# Designing a Nanobody Against a GYD Domain-Containing Protein: A Mutation-by-Mutation Walk-Through

The target is a GYD domain-containing protein from Planctomycetota, and the chain studied here may be only one domain of it. The binder is a nanobody, a single antibody domain that meets its target mainly through three loops called CDR1, CDR2 and CDR3. Structures and outcomes alike were computed; no laboratory measurement of affinity backs any of them.

Target sequence: MVRYLVLLKFTDQGIRNVADSIDRATAFRKAARDKGAEVEAHFWTLGAYDGVFILRAPDEATAAGLVLGLGHTASVSTNMLRAFDEAEFEEVLGHAT

Starting nanobody sequence: QVQLQESGGGLVQPGGSLRLSCAASGTSYIYYGMGWYRQAPGKERELVASIYGDGDIKYAESVEGRFTISRDNVKNTLYLQMNSLKPEDTAMYYCRDLFSGSWGQGTQVTVSS

Here is the predicted structure of the unmutated complex.
Amino acid sequence: MVRYLVLLKFTDQGIRNVADSIDRATAFRKAARDKGAEVEAHFWTLGAYDGVFILRAPDEATAAGLVLGLGHTASVSTNMLRAFDEAEFEEVLGHAT
Amino acid sequence: QVQLQESGGGLVQPGGSLRLSCAASGTSYIYYGMGWYRQAPGKERELVASIYGDGDIKYAESVEGRFTISRDNVKNTLYLQMNSLKPEDTAMYYCRDLFSGSWGQGTQVTVSS
């Protein structure tokens, strides 16, 4: 399983139709589950970004495909950050030596 | 962009049946979340039924037991089977892609003697 932090900004279309945002998030979460992934958390945010969610997926292609589908709606722009928990980051550090 | 086209509306007597169809152009997103909405004259648009990618289905209380939402993933088509139609079901019926937010143009259903 791989984990991503996905940062969101509303597009012009997305903010004009901001009332759709909760339903879209519900559809995304259920679609992710259908592909063996899970939205572990999702927040709408104020500031530089308009939302963030944590996606756990079976592989990178599944995560990327789901996030590309979200971007294809033209409602949000997305920035994916590959995230490592403490145990995973210990493994990463092992490769730095 | 998702393009949605409804069909199957018409005039029907009380107690009759209709099947609405919504063809989605070339989109894989029909799996993620689709809904049927309706708008009667002078009223706000309301959800009738929804179906999500995990198979979760919801119905408005006023139609439960009479209407059945379904989809055909091969034909990329959403359906609404409407049985035991009543005059209060008279409305413009709209298909919606809940993931993209896109709406169809609507199909009129009129239930009248």

Residues are numbered sequentially along each chain, not by an antibody numbering scheme.

The site lies mostly on helices of the target. One stretch, from Asp20 to Lys35, mixes charged residues (Asp20, Asp23, Arg24, Lys30, Arg33, Asp34, Lys35) with the smaller or greasier Thr26, Ala27, Phe28 and Ala31. A second stretch adds Gly69, Leu70 and Thr73, with His72 close by.

In the starting model, the binder's CDR1 placed Tyr29 against the target's Gly69 and His72, and Tyr32 against Ala31. In CDR2, Tyr52 covered Thr26, Ala27 and Lys30, while Asp54 and Asp56 formed salt bridges with Lys30. In CDR3, Arg96 paired with Asp20 and Asp23, and Phe99 sat among Arg24, Ala27, Phe28, Gly69, Leu70 and Thr73.

Each mutant below was compared with the template, meaning the best design up to that point. A mutation entered the template only if its mutant ranked higher.

## Arg96Gln

The first mutant replaced Arg96 in CDR3 with glutamine, and the mutation was predicted to be strongly damaging. In the template, Arg96 formed salt bridges with the target's Asp20 and Asp23. The mutant's binding pose could not be modelled with confidence, so its new contacts cannot be read. Glutamine is polar but uncharged, and losing the positive charge opposite two acids probably explains the drop. Arg96 stayed.

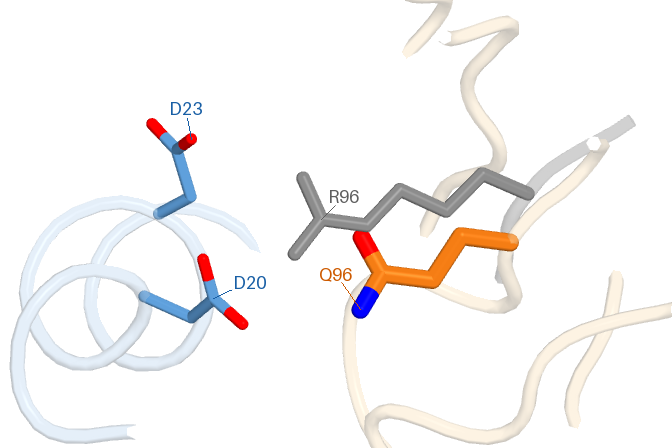
Arg96Gln near the target's Asp20 and Asp23, with the old side chain in gray, the new one in orange and target residues in blue. In every panel, a dashed line is a polar contact in that particular model; a bond that most other predictions lack is treated as absent in the text.

## Tyr29Leu

Next, Tyr29 in CDR1 became leucine. Computed binding went up, and Leu29 was carried into the template. The contacts do not explain why. Tyr29 had lain against the target's Gly69 and His72 and hydrogen-bonded to His72, whereas Leu29 kept no lasting contact with the target. Elsewhere, the backbone of the binder's Ser100 gained a hydrogen bond to Arg24, but whether that caused the improvement is unclear.

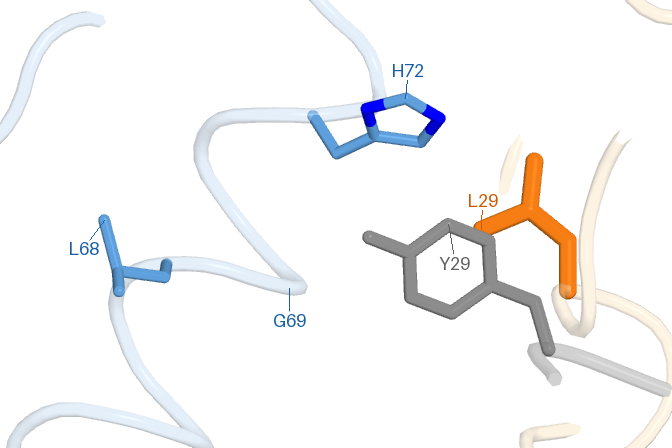
Tyr29Leu near the target's Leu68, Gly69 and His72.

## Asp54Ser

This mutant exchanged Asp54 in CDR2 for serine, and it ranked far lower than the template. Asp54 had rested against the target's Lys30 and formed a salt bridge with Arg33. No reliable pose emerged for the serine version. Serine is small and polar but carries no charge, so the likely cost was the loss of a negative group facing a basic patch. The template kept Asp54.

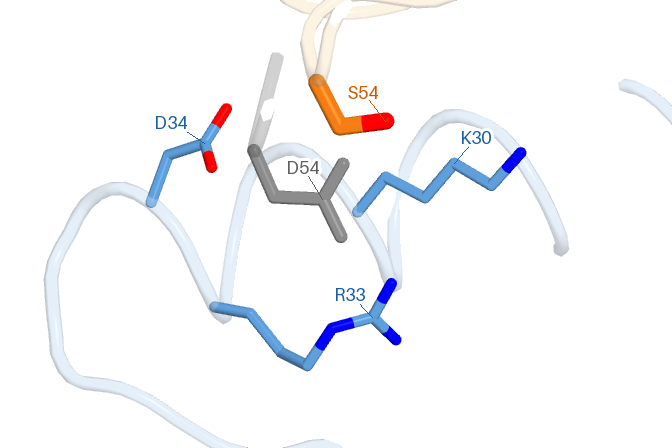
Asp54Ser near the target's Lys30, Arg33 and Asp34.

## Leu98Ser

Here Leu98 in CDR3 was changed to serine, a mutation predicted to be severely damaging. The size of the effect is surprising, because Leu98 made only light contact with the target's Asp23 and Arg24. The mutant could not be placed with confidence. Serine is smaller and more polar than leucine, so a loss of greasy bulk may be responsible, though the modest contacts alone do not account for so large a fall. Leu98 was retained.

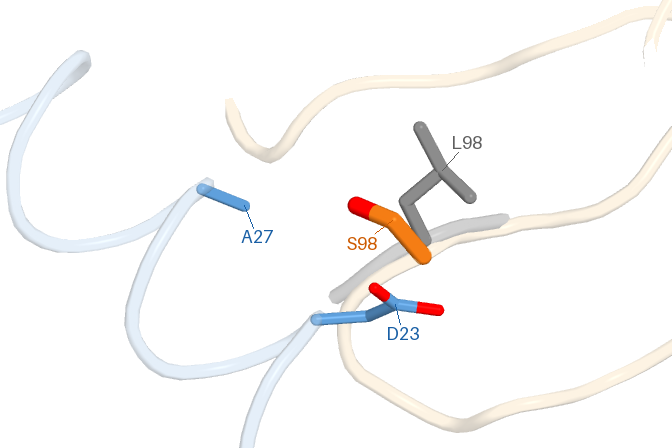
Leu98Ser, laid onto the template's pose, near the target's Asp23 and Ala27.

## Tyr52Ile

Tyr52 in CDR2 was replaced by isoleucine, and computed binding went down sharply. The tyrosine had covered the target's Thr26, Ala27 and the side chain of Lys30. With isoleucine, the model gave no trustworthy pose. Isoleucine is greasy but has no aromatic ring, which suggests that hydrophobic character by itself was not enough here. Tyr52 remained in the template.

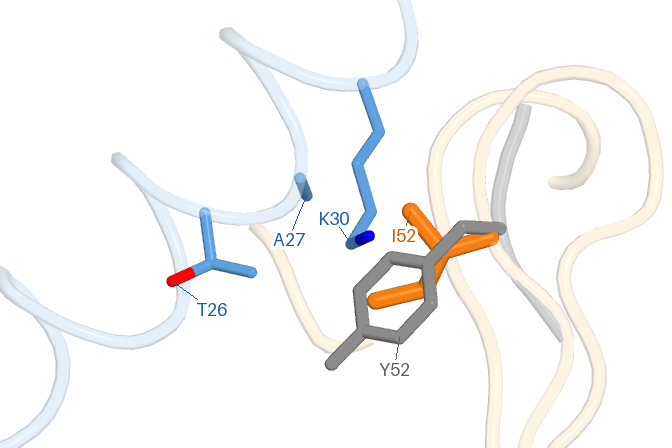
Tyr52Ile, laid onto the template's pose, near the target's Thr26, Ala27 and Lys30.

## Thr27Ser

In this mutant, Thr27 of CDR1 became serine. It ranked lower than the template, a plain loss rather than a collapse. Thr27 had only grazed the target's His72, and Ser27 held no steady contact at all. The hydrogen bond from the backbone of Ser100 to Arg24 also disappeared. Serine keeps threonine's hydroxyl but lacks its methyl group, so the missing bulk may have mattered. Thr27 stayed in place.

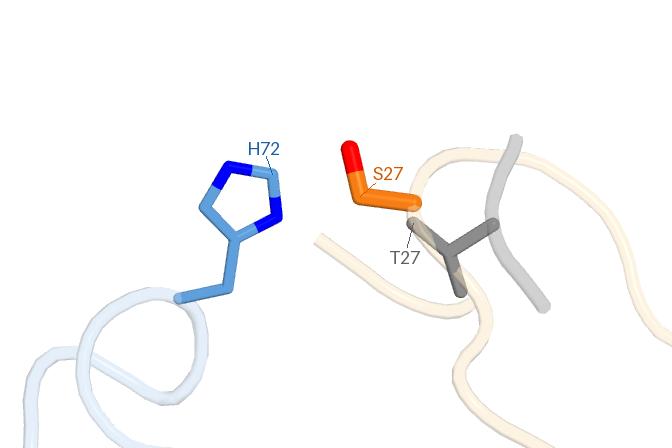
Thr27Ser near the target's His72.

## Tyr31Ile

Replacing Tyr31 in CDR1 with isoleucine was predicted to be highly damaging. In the template, this tyrosine lay against the target's Ala31, Asp34 and Lys35, and its side chain hydrogen-bonded to both Asp34 and the backbone of Ala31. Ile31 kept none of these contacts. The model did show gains elsewhere: Asp56 now rested on Lys30, and the backbones of Leu98 and Arg24 formed a hydrogen bond. These evidently did not compensate. Isoleucine has neither a ring nor a polar group, which fits the loss, and Tyr31 was kept.

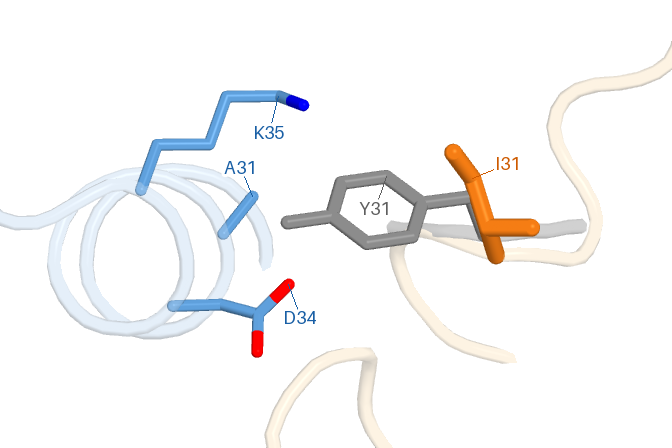
Tyr31Ile near the target's Ala31, Asp34 and Lys35.

## Tyr52Asp

Position 52 was tested again, this time with aspartate in place of tyrosine. The mutant ranked far below the template. The tyrosine's contacts with the target's Thr26, Ala27 and Lys30 were the ones at stake, and again no dependable pose was found. An acid might have been expected to suit nearby Lys30, but a small charged group cannot replace the broad aromatic surface, which is probably why it failed. Tyr52 stayed.

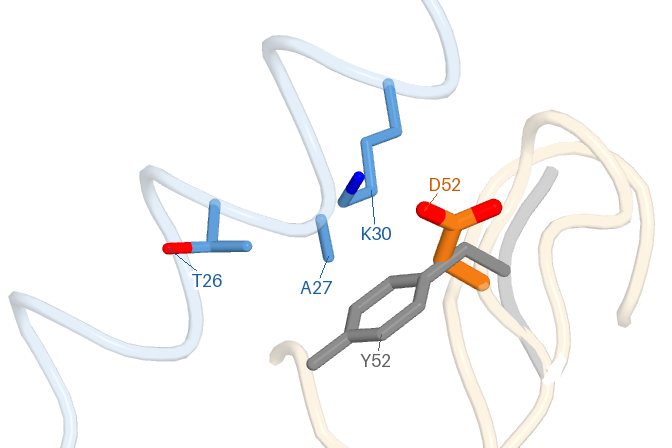
Tyr52Asp, laid onto the template's pose, near the target's Thr26, Ala27 and Lys30.

## Tyr52Leu

A third substitution at the same position put leucine where Tyr52 had been, and computed binding fell heavily once more. Leucine is flexible and greasy, yet the model could not settle it confidently over the target's Thr26, Ala27 and Lys30. Isoleucine, aspartate and leucine differ in shape and charge, but all lack an aromatic ring. That shared absence is the simplest explanation for the three results. The template still carried Tyr52.

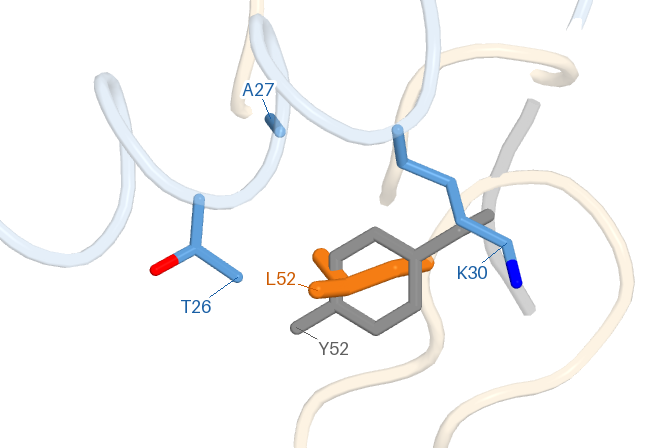
Tyr52Leu near the target's Thr26, Ala27 and Lys30.

## Ser100Asn

The mutation here was Ser100 to asparagine, in CDR3. It was predicted to be advantageous, so Asn100 joined Leu29 in the template. The contacts offer little explanation. The backbone of Ser100 had hydrogen-bonded to the target's Arg24, and in the mutant that bond was absent, leaving Asn100 in slight contact with Arg24 and Thr73. Asparagine is larger than serine and still polar, which may suit the edge of the site, but this is a tentative reading.

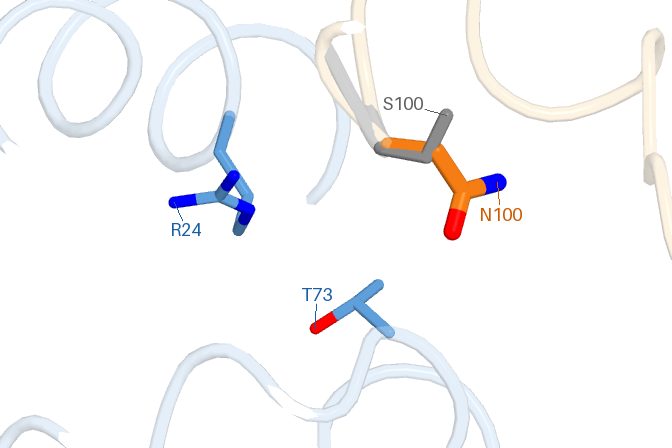
Ser100Asn near the target's Arg24 and Thr73.

## Thr27Ile

Thr27 was revisited, now with isoleucine, and the mutant ranked far lower. In the current template Thr27 rested against the target's His72; the isoleucine version had no pose that could be trusted. Serine had lacked threonine's methyl group, while isoleucine lacks its hydroxyl and is bulkier. Perhaps the position favors threonine's combination of modest size and polarity. Thr27 was left unchanged.

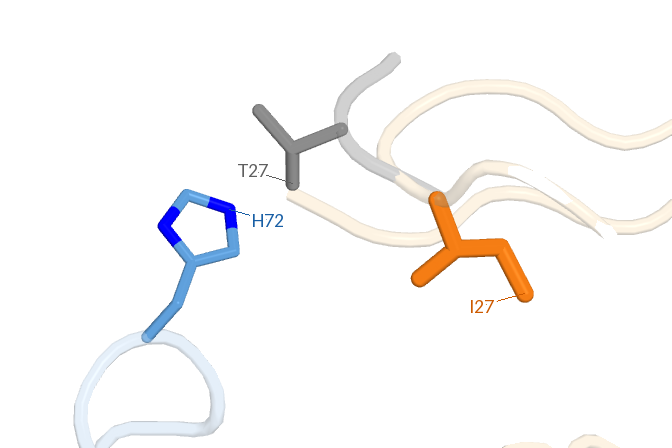
Thr27Ile, laid onto the template's pose, near the target's His72.

## Leu98Arg

At Leu98 in CDR3, arginine was tried, and the mutation was predicted to be greatly damaging. Leu98 still made only light contact with the target's Asp23 and Arg24. A positive charge might have paired with Asp23, but it would also have sat near the like-charged Arg24, and the model reached no confident placement. Serine and arginine are both more polar than leucine, so this position probably calls for a greasy side chain. Leu98 was kept.

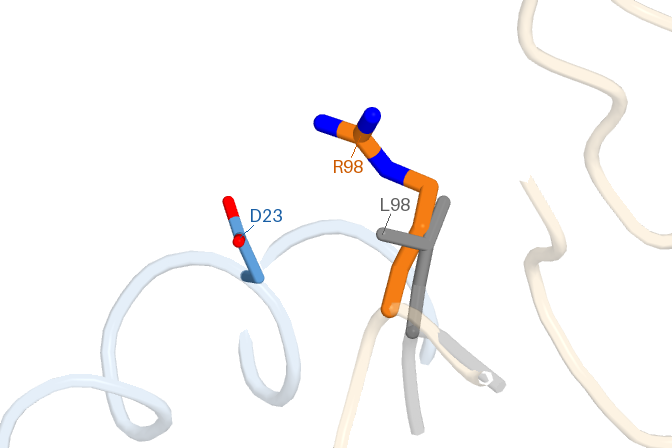
Leu98Arg, laid onto the template's pose, near the target's Asp23.

## Tyr32Phe

This mutant changed Tyr32 in CDR1 to phenylalanine, which removes a single hydroxyl group. Computed binding went down by a large margin. Tyr32 had lain against the target's Ala31, a contact that a phenylalanine ring might be expected to preserve, yet the mutant's pose was not reliable. The hydroxyl seems to matter, but the listed contacts do not show how. Tyr32 remained.

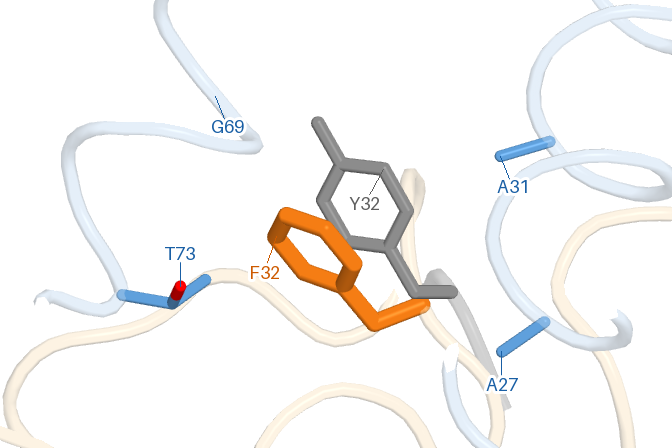
Tyr32Phe near the target's Ala27, Ala31, Gly69 and Thr73.

## Asp54Asn

Asp54 was changed to asparagine, a close match in size and shape that lacks the negative charge. The mutant ranked far lower than the template. There, Asp54 had touched the target's Lys30 and Asp34 and formed a salt bridge with Arg33; with asparagine, the pose became uncertain. Because so little besides charge differs between the two side chains, this result points to the charge itself as the likely requirement. Asp54 stayed.

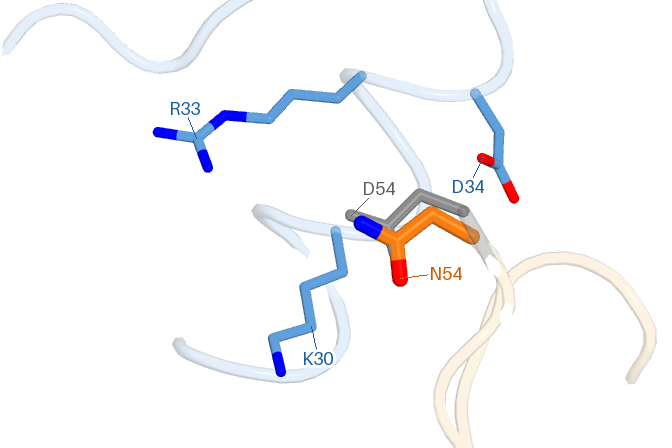
Asp54Asn near the target's Lys30, Arg33 and Asp34.

## Phe99Tyr

In CDR3, Phe99 was swapped for tyrosine, which adds one hydroxyl group to the ring. The change was predicted to be extremely damaging. Phe99 had been surrounded by the target's Arg24, Ala27, Phe28, Gly69, Leu70 and Thr73, and its backbone hydrogen-bonded to Arg24. No confident pose was obtained for Tyr99. The added polar group was probably poorly suited to such a largely greasy setting. The template kept Phe99.

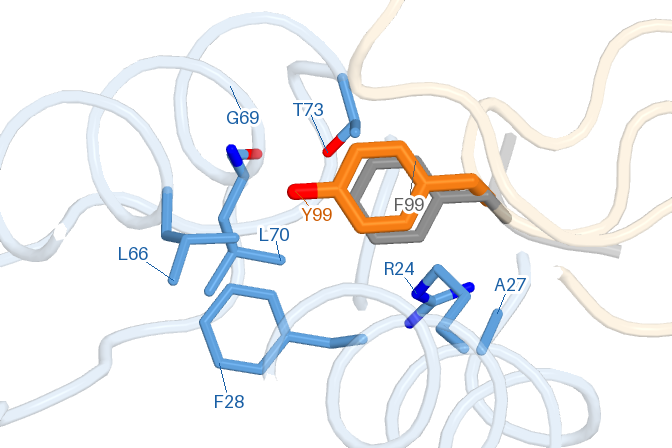
Phe99Tyr near the target's Arg24, Ala27, Phe28, Leu66, Gly69, Leu70 and Thr73.

## Gly53Ala

Gly53 in CDR2 became alanine, adding just one methyl group. The mutant ranked higher, and Ala53 entered the template beside Leu29 and Asn100. Gly53 had merely brushed the target's Asp34, whereas Ala53 nestled against Ala31. The neighboring Asp54 also gained a salt bridge with Lys30, while Thr27 lost its contact with His72. A small greasy group meeting another is a reasonable explanation for the gain, perhaps helped by the added salt bridge.

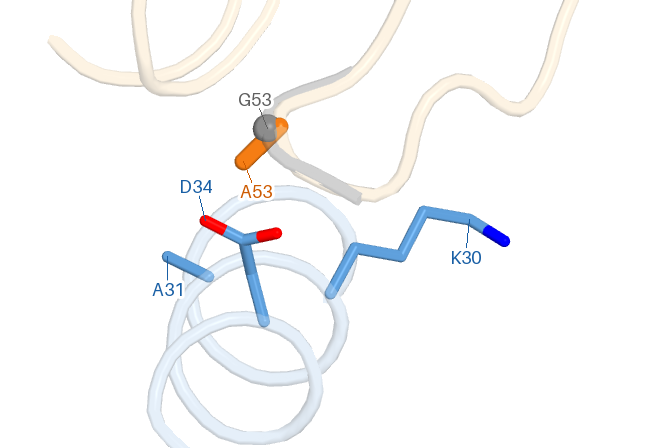
Gly53Ala near the target's Lys30, Ala31 and Asp34.

## Lys58Asp

Lys58, at the far end of CDR2, was replaced by aspartate, which reverses its charge. The mutation was predicted to be tolerated, with computed binding essentially unchanged. Neither side chain made a steady contact with the target, which fits the neutral result. The model did lose the salt bridge between Asp54 and Lys30, with no clear effect on the ranking. Since there was no improvement, Lys58 stayed in the template.

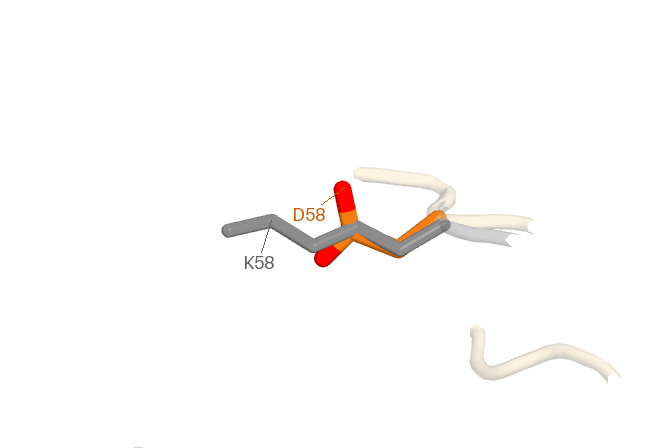
Lys58Asp, with no target residue close enough to be drawn.

## Asp54Thr

Asp54 was next changed to threonine, and the mutant fell far below the template. Asp54 now lay against the target's Lys30 and formed salt bridges with both Lys30 and Arg33. The threonine version had no dependable pose. Like serine and asparagine, threonine is polar but uncharged, so the loss of negative charge remains the explanation that fits all three. Asp54 was retained.

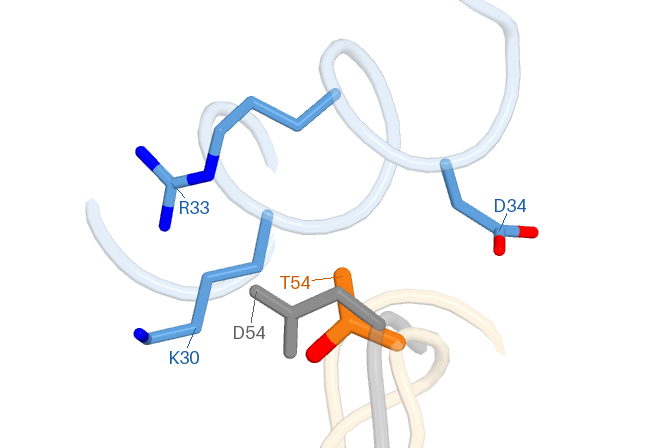
Asp54Thr, laid onto the template's pose, near the target's Lys30, Arg33 and Asp34.

## The best design

The best design carried Tyr29Leu/Gly53Ala/Ser100Asn and ranked far higher than the starting nanobody in the predictions. Its modelled interface is only moderately confident, so the finer contacts deserve caution.

Final nanobody sequence: QVQLQESGGGLVQPGGSLRLSCAASGTSLIYYGMGWYRQAPGKERELVASIYADGDIKYAESVEGRFTISRDNVKNTLYLQMNSLKPEDTAMYYCRDLFNGSWGQGTQVTVSS

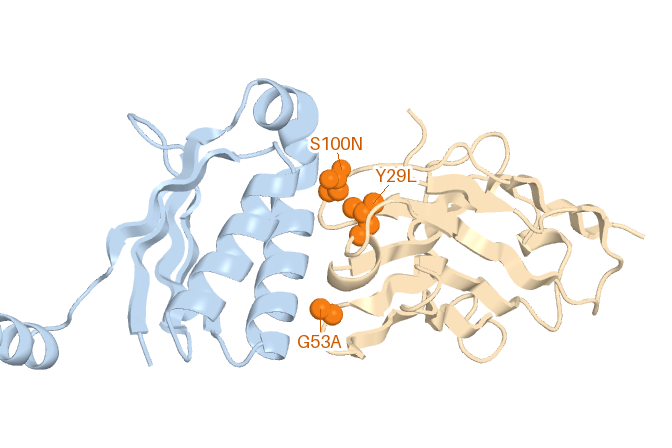
The whole final complex, with the target in pale blue, the binder in pale orange and the side chains that differ from the start as orange spheres.

## What this target wants from a binder

The predictions favor a binder that matches the target's charges at two places and fills the space between them with aromatic rings. In CDR3, a positive charge at position 96 suits Asp20 and Asp23. In CDR2, a negative charge at position 54 suits Lys30 and Arg33, and none of its three neutral replacements was an adequate substitute. Asp56 also pairs with Lys30 in the final model, but it was never mutated, so its importance is untested.

Between these charges, the predictions favor phenylalanine at position 99, where even an added hydroxyl was costly, and tyrosine at position 52, where greasy and acidic replacements both failed. Tyrosine is also favored at positions 31 and 32, although the role of the hydroxyl on Tyr32 is unexplained. Leucine at 98 did better than either polar alternative, despite its light contacts. Threonine at 27 outranked serine and isoleucine, but its contact with His72 was absent from the best model, so the reason is uncertain.

Three positions had room for improvement: leucine at 29, alanine at 53 and asparagine at 100. Only alanine has a fairly clear explanation in the contacts. Position 58, away from the target, appears to be a place where change costs little. Above all, the predictions advise against neutralizing Arg96 or Asp54, removing the ring at 52, or placing polar groups at 98 or 99.